Client: My target is the ATPase component of an ABC-type transporter from Corynebacterium.

Target sequence: MLSICAKIGYSTTIAEVEMNFRKGQTYGICGENGSGKSTLLRTLCGEIHPIDGYATIDDQSVTEPSSIGKIIKISTPEFYPDISIGEHFKILTKTTKVDYDDAIKRWNLEKLLEKSPNRVSSGQQQRSFLALQLGVKCDVIVLDEPERHLDSFWIRILSEELKDRAKSGTTVILASHSQEILKVCDEVISLERYLNANK

Starting minibinder: MKILRLGAYFRLLSLLGIAKEAQNEEFAEFVKELVEIYFDLVFNGDDDDEDDEEFDELLREAFERAREIREERDR

The predicted pose of the binder on its target:
Amino acid sequence: MLSICAKIGYSTTIAEVEMNFRKGQTYGICGENGSGKSTLLRTLCGEIHPIDGYATIDDQSVTEPSSIGKIIKISTPEFYPDISIGEHFKILTKTTKVDYDDAIKRWNLEKLLEKSPNRVSSGQQQRSFLALQLGVKCDVIVLDEPERHLDSFWIRILSEELKDRAKSGTTVILASHSQEILKVCDEVISLERYLNANK
Amino acid sequence: MKILRLGAYFRLLSLLGIAKEAQNEEFAEFVKELVEIYFDLVFNGDDDDEDDEEFDELLREAFERAREIREERDR
Repeated sequence: MLSICAKIGYSTTIAEVEMNFRKGQTYGICGENGSGKSTLLRTLCGEIHPIDGYATIDDQSVTEPSSIGKIIKISTPEFYPDISIGEHFKILTKTTKVDYDDAIKRWNLEKLLEKSPNRVSSGQQQRSFLALQLGVKCDVIVLDEPERHLDSFWIRILSEELKDRAKSGTTVILASHSQEILKVCDEVISLERYLNANK
Repeated sequence: MKILRLGAYFRLLSLLGIAKEAQNEEFAEFVKELVEIYFDLVFNGDDDDEDDEEFDELLREAFERAREIREERDR
């Protein structure tokens, strides 16, 4: 179970949060841009430390290097530019034993495999990155606006993939502006409640 | 080291992004060297525990430096 009880921020506290994320559940984090969604997700993944308090997965700190394999964060696409999109899939096939054939077809990536990541559109990068990362088994997936650069067709495919991962026991936590994605979450949390102190 | 290998690739890519944001060429080159070592371990390495332990230590060093770089920029 992933849990947080912390003051989050970089230099100053932007929110004080207490949240528990159960296995096999999908959680949507909503709020305006600049409300701290990315700061919350980075804290949950162990990319930054909370200002005060803690975040844990199965009672271990998310900042331990060993937690890297337990939590996958999907945000802005990042590729190693010196190899093709297809070579990225080969690396993950080798290290994870995942068969990516169905994902390549589902995300319509066949014609992109021989291309450098720098030679494709932002939408093609987003689809490739999602396909790569959603195939990897993990305990928790954290997604920061995964709908970016996707049209409604691909948003539907994404929503189905996330639902299937939750059914397999993965915890899914996503920050999104898409009502289509938020509608399929088991719980939707407004981060603004934690910024403006509920009374 | 199987847990680290499962997740290490995308973490290495995120470290490269941190180096670019900070315009830290020295750190960017260090991370690129780690990516090349990671590729060698994935495609050419055997189950040699000594090589895996050495890579794990370099990776921990890289995360520690990335955290320091972000904290310096946020001050």

Consultant: All structures and binding changes discussed here are computer predictions, not measurements.

Client: Is a binder mutant with p.Lys20Val and p.Val35Ala worth synthesizing for tighter binding?

Consultant: The starting design has no reliable placement, so neither residue has known contacts. And no, the mutant is predicted to bind worse. It also lacks a dependable pose, leaving the drop unexplained.

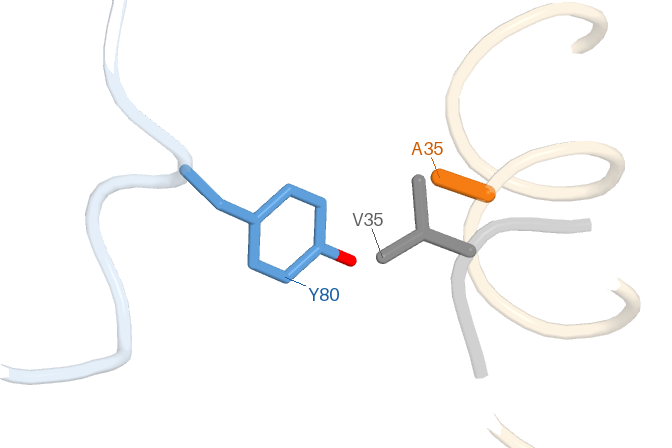
Substitution p.Val35Ala near target Tyr80, with the old side chain gray, the new one orange and target residues blue. Throughout, dashed lines are the polar contacts of just the one model drawn; the discussion ignores those that don't recur across predictions.

Client: Is the effect of p.Phe10Leu with p.Leu13Tyr, two helix 1 positions without established contacts, positive, negative or null?

Consultant: Negative for predicted affinity. The pose is still uncertain, so contacts offer no reason. The starting design stays the current lead.

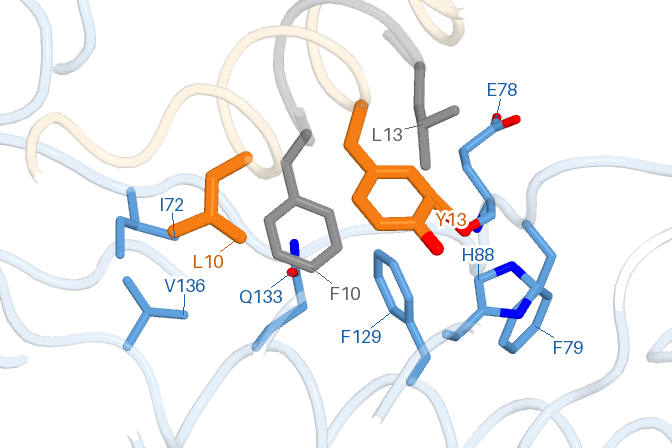
Substitutions p.Phe10Leu and p.Leu13Tyr near target Phe79, His88 and Val136.

Client: Does p.Tyr9Phe, also in helix 1 and without established contacts, gain or lose affinity?

Consultant: It gains a great deal of predicted affinity and becomes the current lead. A credible pose appears, with Phe9 against target His88, Ile91 and Leu92. Only a hydroxyl is removed, which suggests this largely hydrophobic patch disfavors burying a polar group.

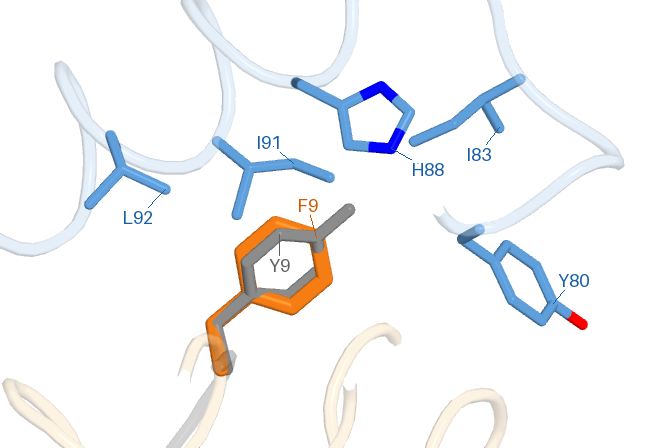
Substitution p.Tyr9Phe with target His88, Ile91 and Leu92.

Client: Lys20 grazes target Glu78, and Phe43 in helix 2 rests on target Ile91 and Lys94. Is p.Lys20Arg with p.Phe43Val worth making?

Consultant: No, its modelled binding is weaker. Arg20 forms a salt bridge with Glu78, but Val43 loses Ile91 and hardly reaches Lys94. The lost packing may outweigh the charge pairing, though neither substitution is isolated.

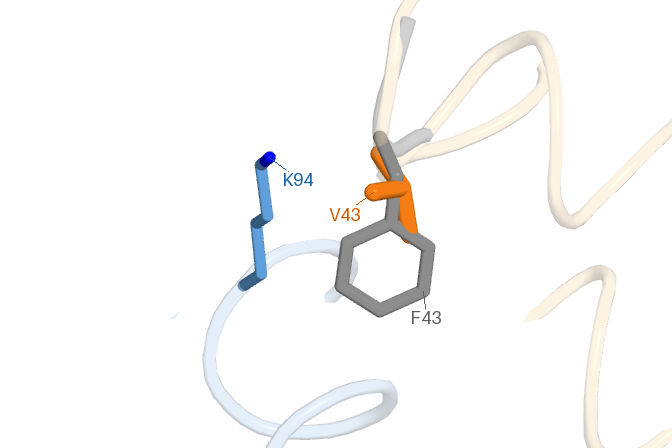
Substitution p.Phe43Val beside target Lys94, with the old binder laid onto the new pose.

Client: Arg70 in helix 3 contacts target Arg42 and Ile48 and forms a salt bridge with target Glu47. What effect does p.Arg70Trp have?

Consultant: A negative one on computed affinity. Trp70 lies against target Tyr10, Arg42 and Ile48, and binder Tyr38 gains packing on target Ile91. The like-charge pairing with Arg42 disappears, but so does the salt bridge, which apparently matters more.

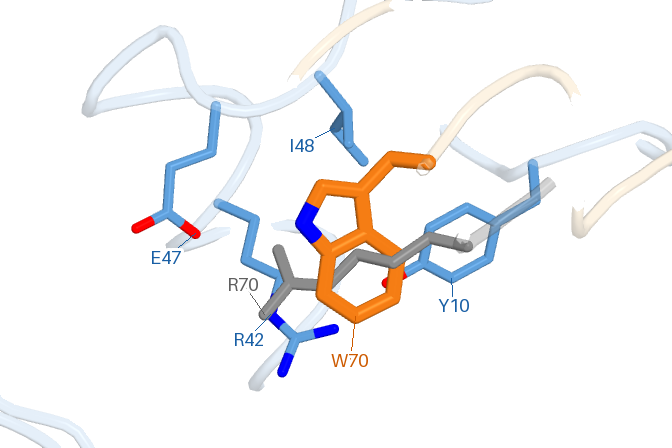
Substitution p.Arg70Trp with target Tyr10, Arg42, Glu47 and Ile48.

Client: Val35 leans on target Tyr80, and Phe43 on target Ile91 and Lys94. Does p.Val35Glu with p.Phe43Tyr gain or lose affinity?

Consultant: It loses heavily in the prediction, and no reliable pose remains. Both substitutions add polar groups to packing surfaces, so either could be responsible.

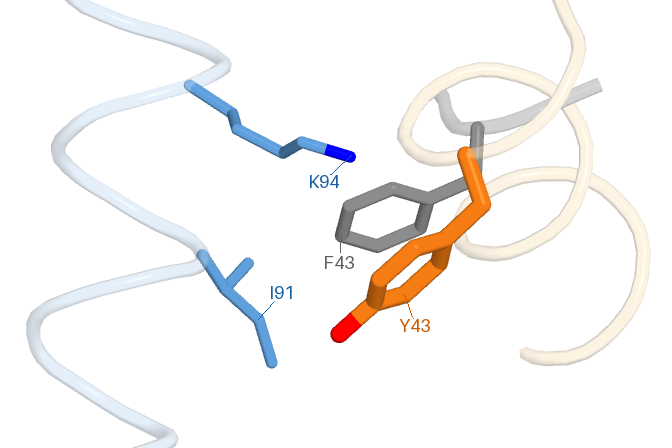
Substitution p.Phe43Tyr with target Ile91 and Lys94.

Client: Glu36 in helix 2 hydrogen-bonds to target Tyr80 but sits near the likewise negative target Asp82. Should I synthesize p.Glu36Trp?

Consultant: No, it is expected to bind worse. Trp36 keeps a hydrogen bond to Tyr80 and removes the like charge, yet binder Leu4 leaves target Ile68. The local contacts don't explain the decline.

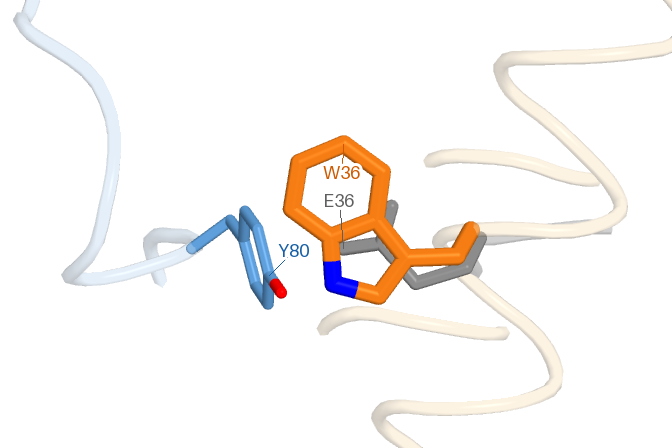
Substitution p.Glu36Trp beside target Tyr80.

Client: Leu13 nestles against target Glu78, Phe79 and Tyr80, while Gly17 just brushes Glu78. Is p.Leu13Tyr with p.Gly17Tyr positive or negative?

Consultant: Strongly negative for predicted binding, with no trustworthy pose. Two added rings may crowd this target loop, though their effects can't be separated.

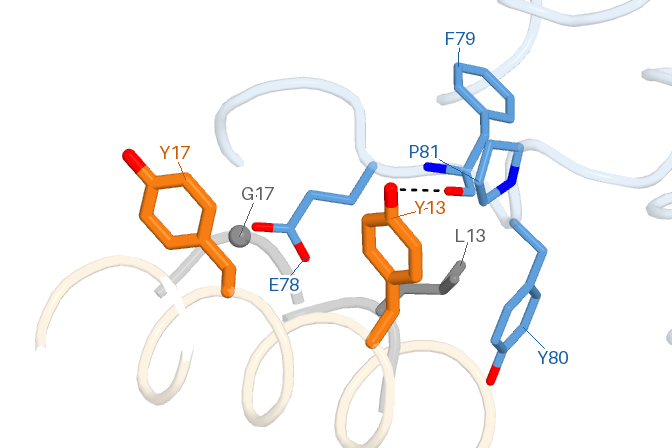
Substitutions p.Leu13Tyr and p.Gly17Tyr with target Glu78, Phe79 and Tyr80.

Client: Ile3, in a loop, has no lasting target contact, and Ser14 in helix 1 skims target Glu47. Does p.Ile3Met with p.Ser14Val gain affinity?

Consultant: It loses much of its modelled affinity, along with its defined pose. Such sparse original contacts don't explain so large a fall.

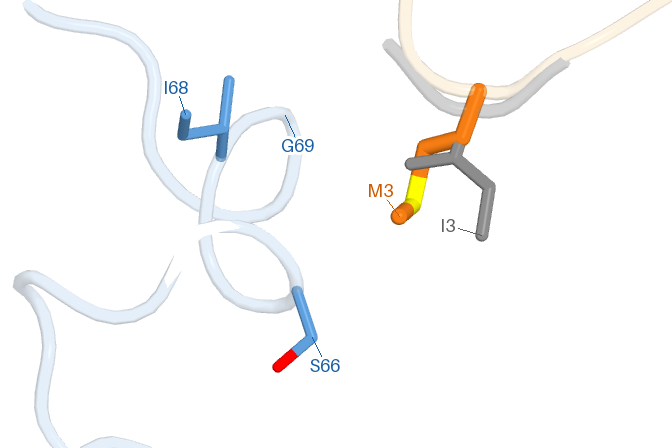
Substitution p.Ile3Met near target Ser66, Ile68 and Gly69.

Client: Loop residue Gly7 makes no consistent contact, and Phe10 sits against target Leu92, Leu132, Gln133 and Val136. Is p.Gly7Pro with p.Phe10Leu worth synthesizing?

Consultant: Yes, it is predicted to bind far better and becomes the current lead. Pro7 meets Val136, and Leu10 keeps all four partners. Binder Glu71 gains target Ile48 and a hydrogen bond to target His49. Binder Leu13 trades target Glu78 for His88, and binder Leu4 loses target Ile68.

Proline may stiffen the approach to helix 1, and leucine may fit more easily. Neither earns the credit alone, since the earlier Leu10 mutant also carried Tyr9 and Tyr13.

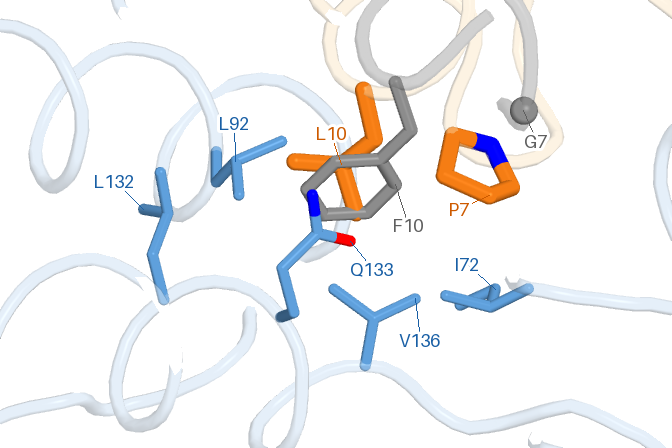
Substitutions p.Gly7Pro and p.Phe10Leu with target Leu92, Leu132, Gln133 and Val136.

Client: Lys20 and Lys32 only graze target Glu78 and Tyr80, respectively. What is the effect of p.Lys20Arg with p.Lys32Glu?

Consultant: Negative, as computed. Arg20 makes a salt bridge with Glu78 and a hydrogen bond to the target Phe79 backbone, while Glu32 remains marginal at Tyr80. These contacts don't account for the loss, so an added salt bridge is no guarantee.

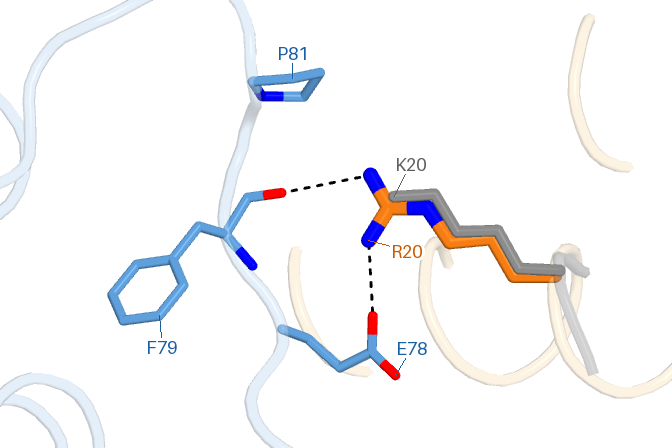
Substitution p.Lys20Arg with target Glu78, Phe79 and Pro81.

Client: Leu13 now contacts target Phe79, Tyr80 and His88. Does p.Leu13Phe gain or lose affinity?

Consultant: It loses predicted affinity sharply, and the pose becomes unreliable. Together with both Tyr13 mutants, this suggests the site accommodates leucine but not an aromatic ring, even one without a hydroxyl.

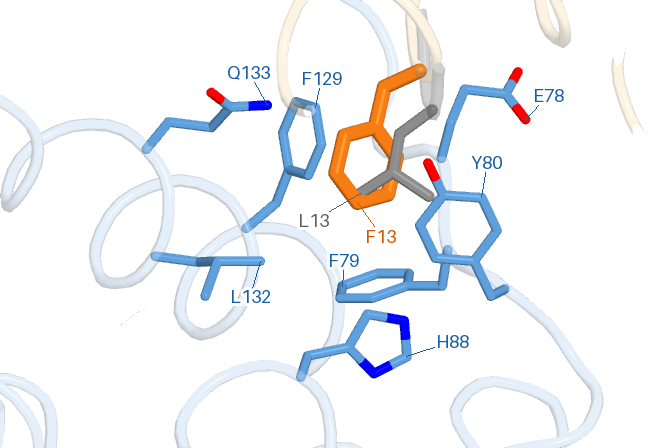
Substitution p.Leu13Phe with target Phe79, Tyr80 and His88.

Client: Lys20 lightly touches target Glu78, and Arg60 in helix 3 lies against target Pro65. Is p.Lys20Ile with p.Arg60Ser worth making?

Consultant: No, it is expected to bind far worse. Neither new residue keeps a stable target contact. Both positions may need long, positive side chains, but their shares are unknown.

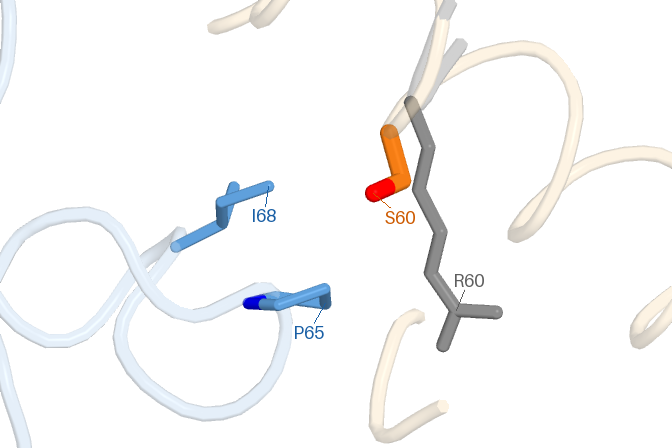
Substitution p.Arg60Ser near target Pro65 and Ile68.

Client: Ser14 skims target Glu47, and loop residue Asp74 brushes target Tyr10 and Ser11. Is p.Ser14Gln with p.Asp74Gly positive or negative?

Consultant: Positive for predicted affinity, making it the current lead. Gln14 hydrogen-bonds to Glu47, and binder Ile18 now rests on that glutamate too, while binder Leu13 loses target His88. Gly74 only grazes Tyr10. Glutamine's longer reach plausibly helps, though the glycine may contribute.

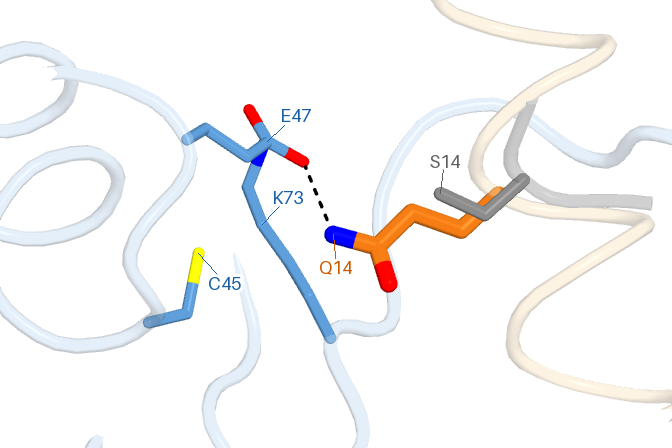
Substitution p.Ser14Gln with target Cys45, Glu47 and Lys73.

Client: Phe9 covers target His88, Ile91 and Leu92, and the backbone of terminal Arg75 hydrogen-bonds to target Arg42. Does p.Phe9Ile with p.Arg75Leu gain affinity?

Consultant: It suffers a large predicted loss. Ile9 keeps Ile91 and Leu92 but misses His88, while Leu75's backbone bonds to target Arg42 and Tyr10. Binder Phe39 gains target Ile83, and binder Leu16 loses target Tyr80. Isoleucine may underfill the ring's site, although Leu75 could share the blame.

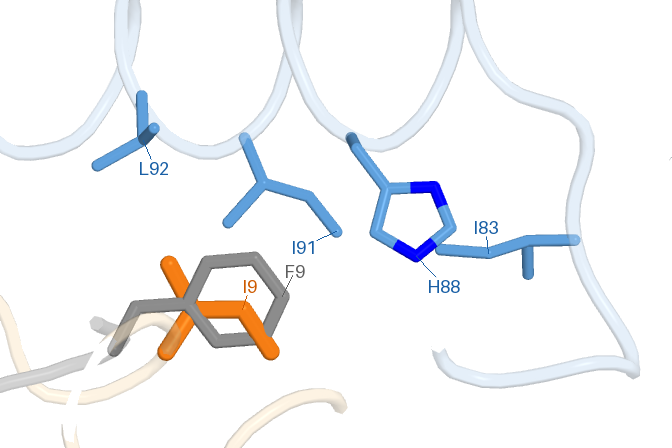
Substitution p.Phe9Ile with target His88, Ile91 and Leu92.

Client: In helix 2, Val35 leans on target Tyr80, and Tyr38 hardly reaches target Ile91 and Thr95. Should I synthesize p.Val35Leu with p.Tyr38Phe?

Consultant: No, modelled binding weakens. Leu35 keeps Tyr80 and Phe38 settles against Ile91. However, binder Arg11 loses its packing and backbone hydrogen bond with target Ile68, and binder Leu16 leaves Tyr80. The pair may nudge helix 1 out of place.

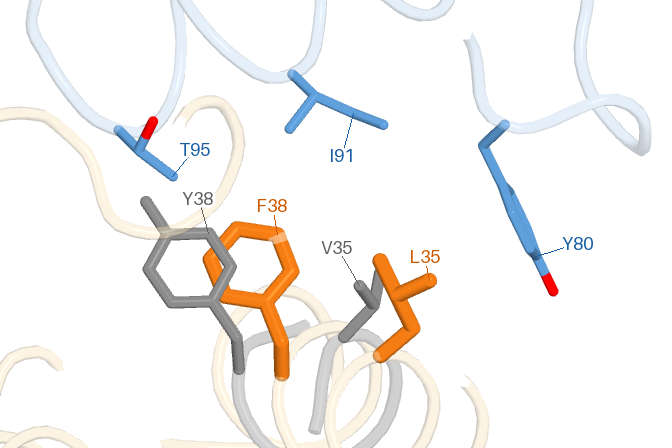
Substitutions p.Val35Leu and p.Tyr38Phe with target Tyr80, Ile91 and Thr95.

Client: Which design is best overall?

Consultant: The one carrying p.Gly7Pro, p.Tyr9Phe, p.Phe10Leu, p.Ser14Gln and p.Asp74Gly. It has a confidently modelled interface and is predicted to bind far better than the start.

Its sequence: MKILRLPAFLRLLQLLGIAKEAQNEEFAEFVKELVEIYFDLVFNGDDDDEDDEEFDELLREAFERAREIREERGR

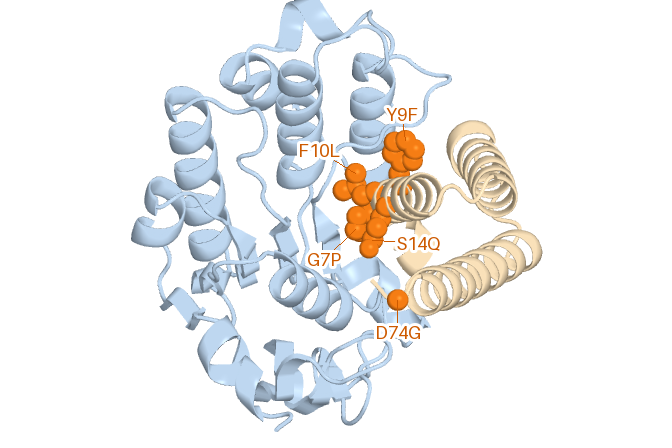
The whole final complex, with the target pale blue, the binder pale orange and side chains that differ from the start as orange spheres.

Client: What does this target want from a binder?

Consultant: The predictions favor a closely fitted hydrophobic center. Binder Phe9 meets target His88, Ile91 and Leu92, while binder Pro7 and Leu10 cover the patch around target Val136. Binder Leu13, Leu16, Val35 and Phe39 surround target Tyr80, and binder Phe43 lies on target Ile91 and Lys94.

Around that center, they favor long polar side chains: binder Gln14 and Arg70 at target Glu47, binder Lys20 at target Glu78, binder Arg11 at the target Ile68 and Ile71 backbone, binder Arg60 at target Pro65, and binder Glu71 at target His49.

They disfavor tyrosine at binder position 9, aromatic rings at 13, and tryptophan at 36 or 70. Less certainly, because the evidence comes from paired substitutions, they also disfavor shrinking Phe9, Phe43 or Arg60, and adding polar groups at 35 or 43.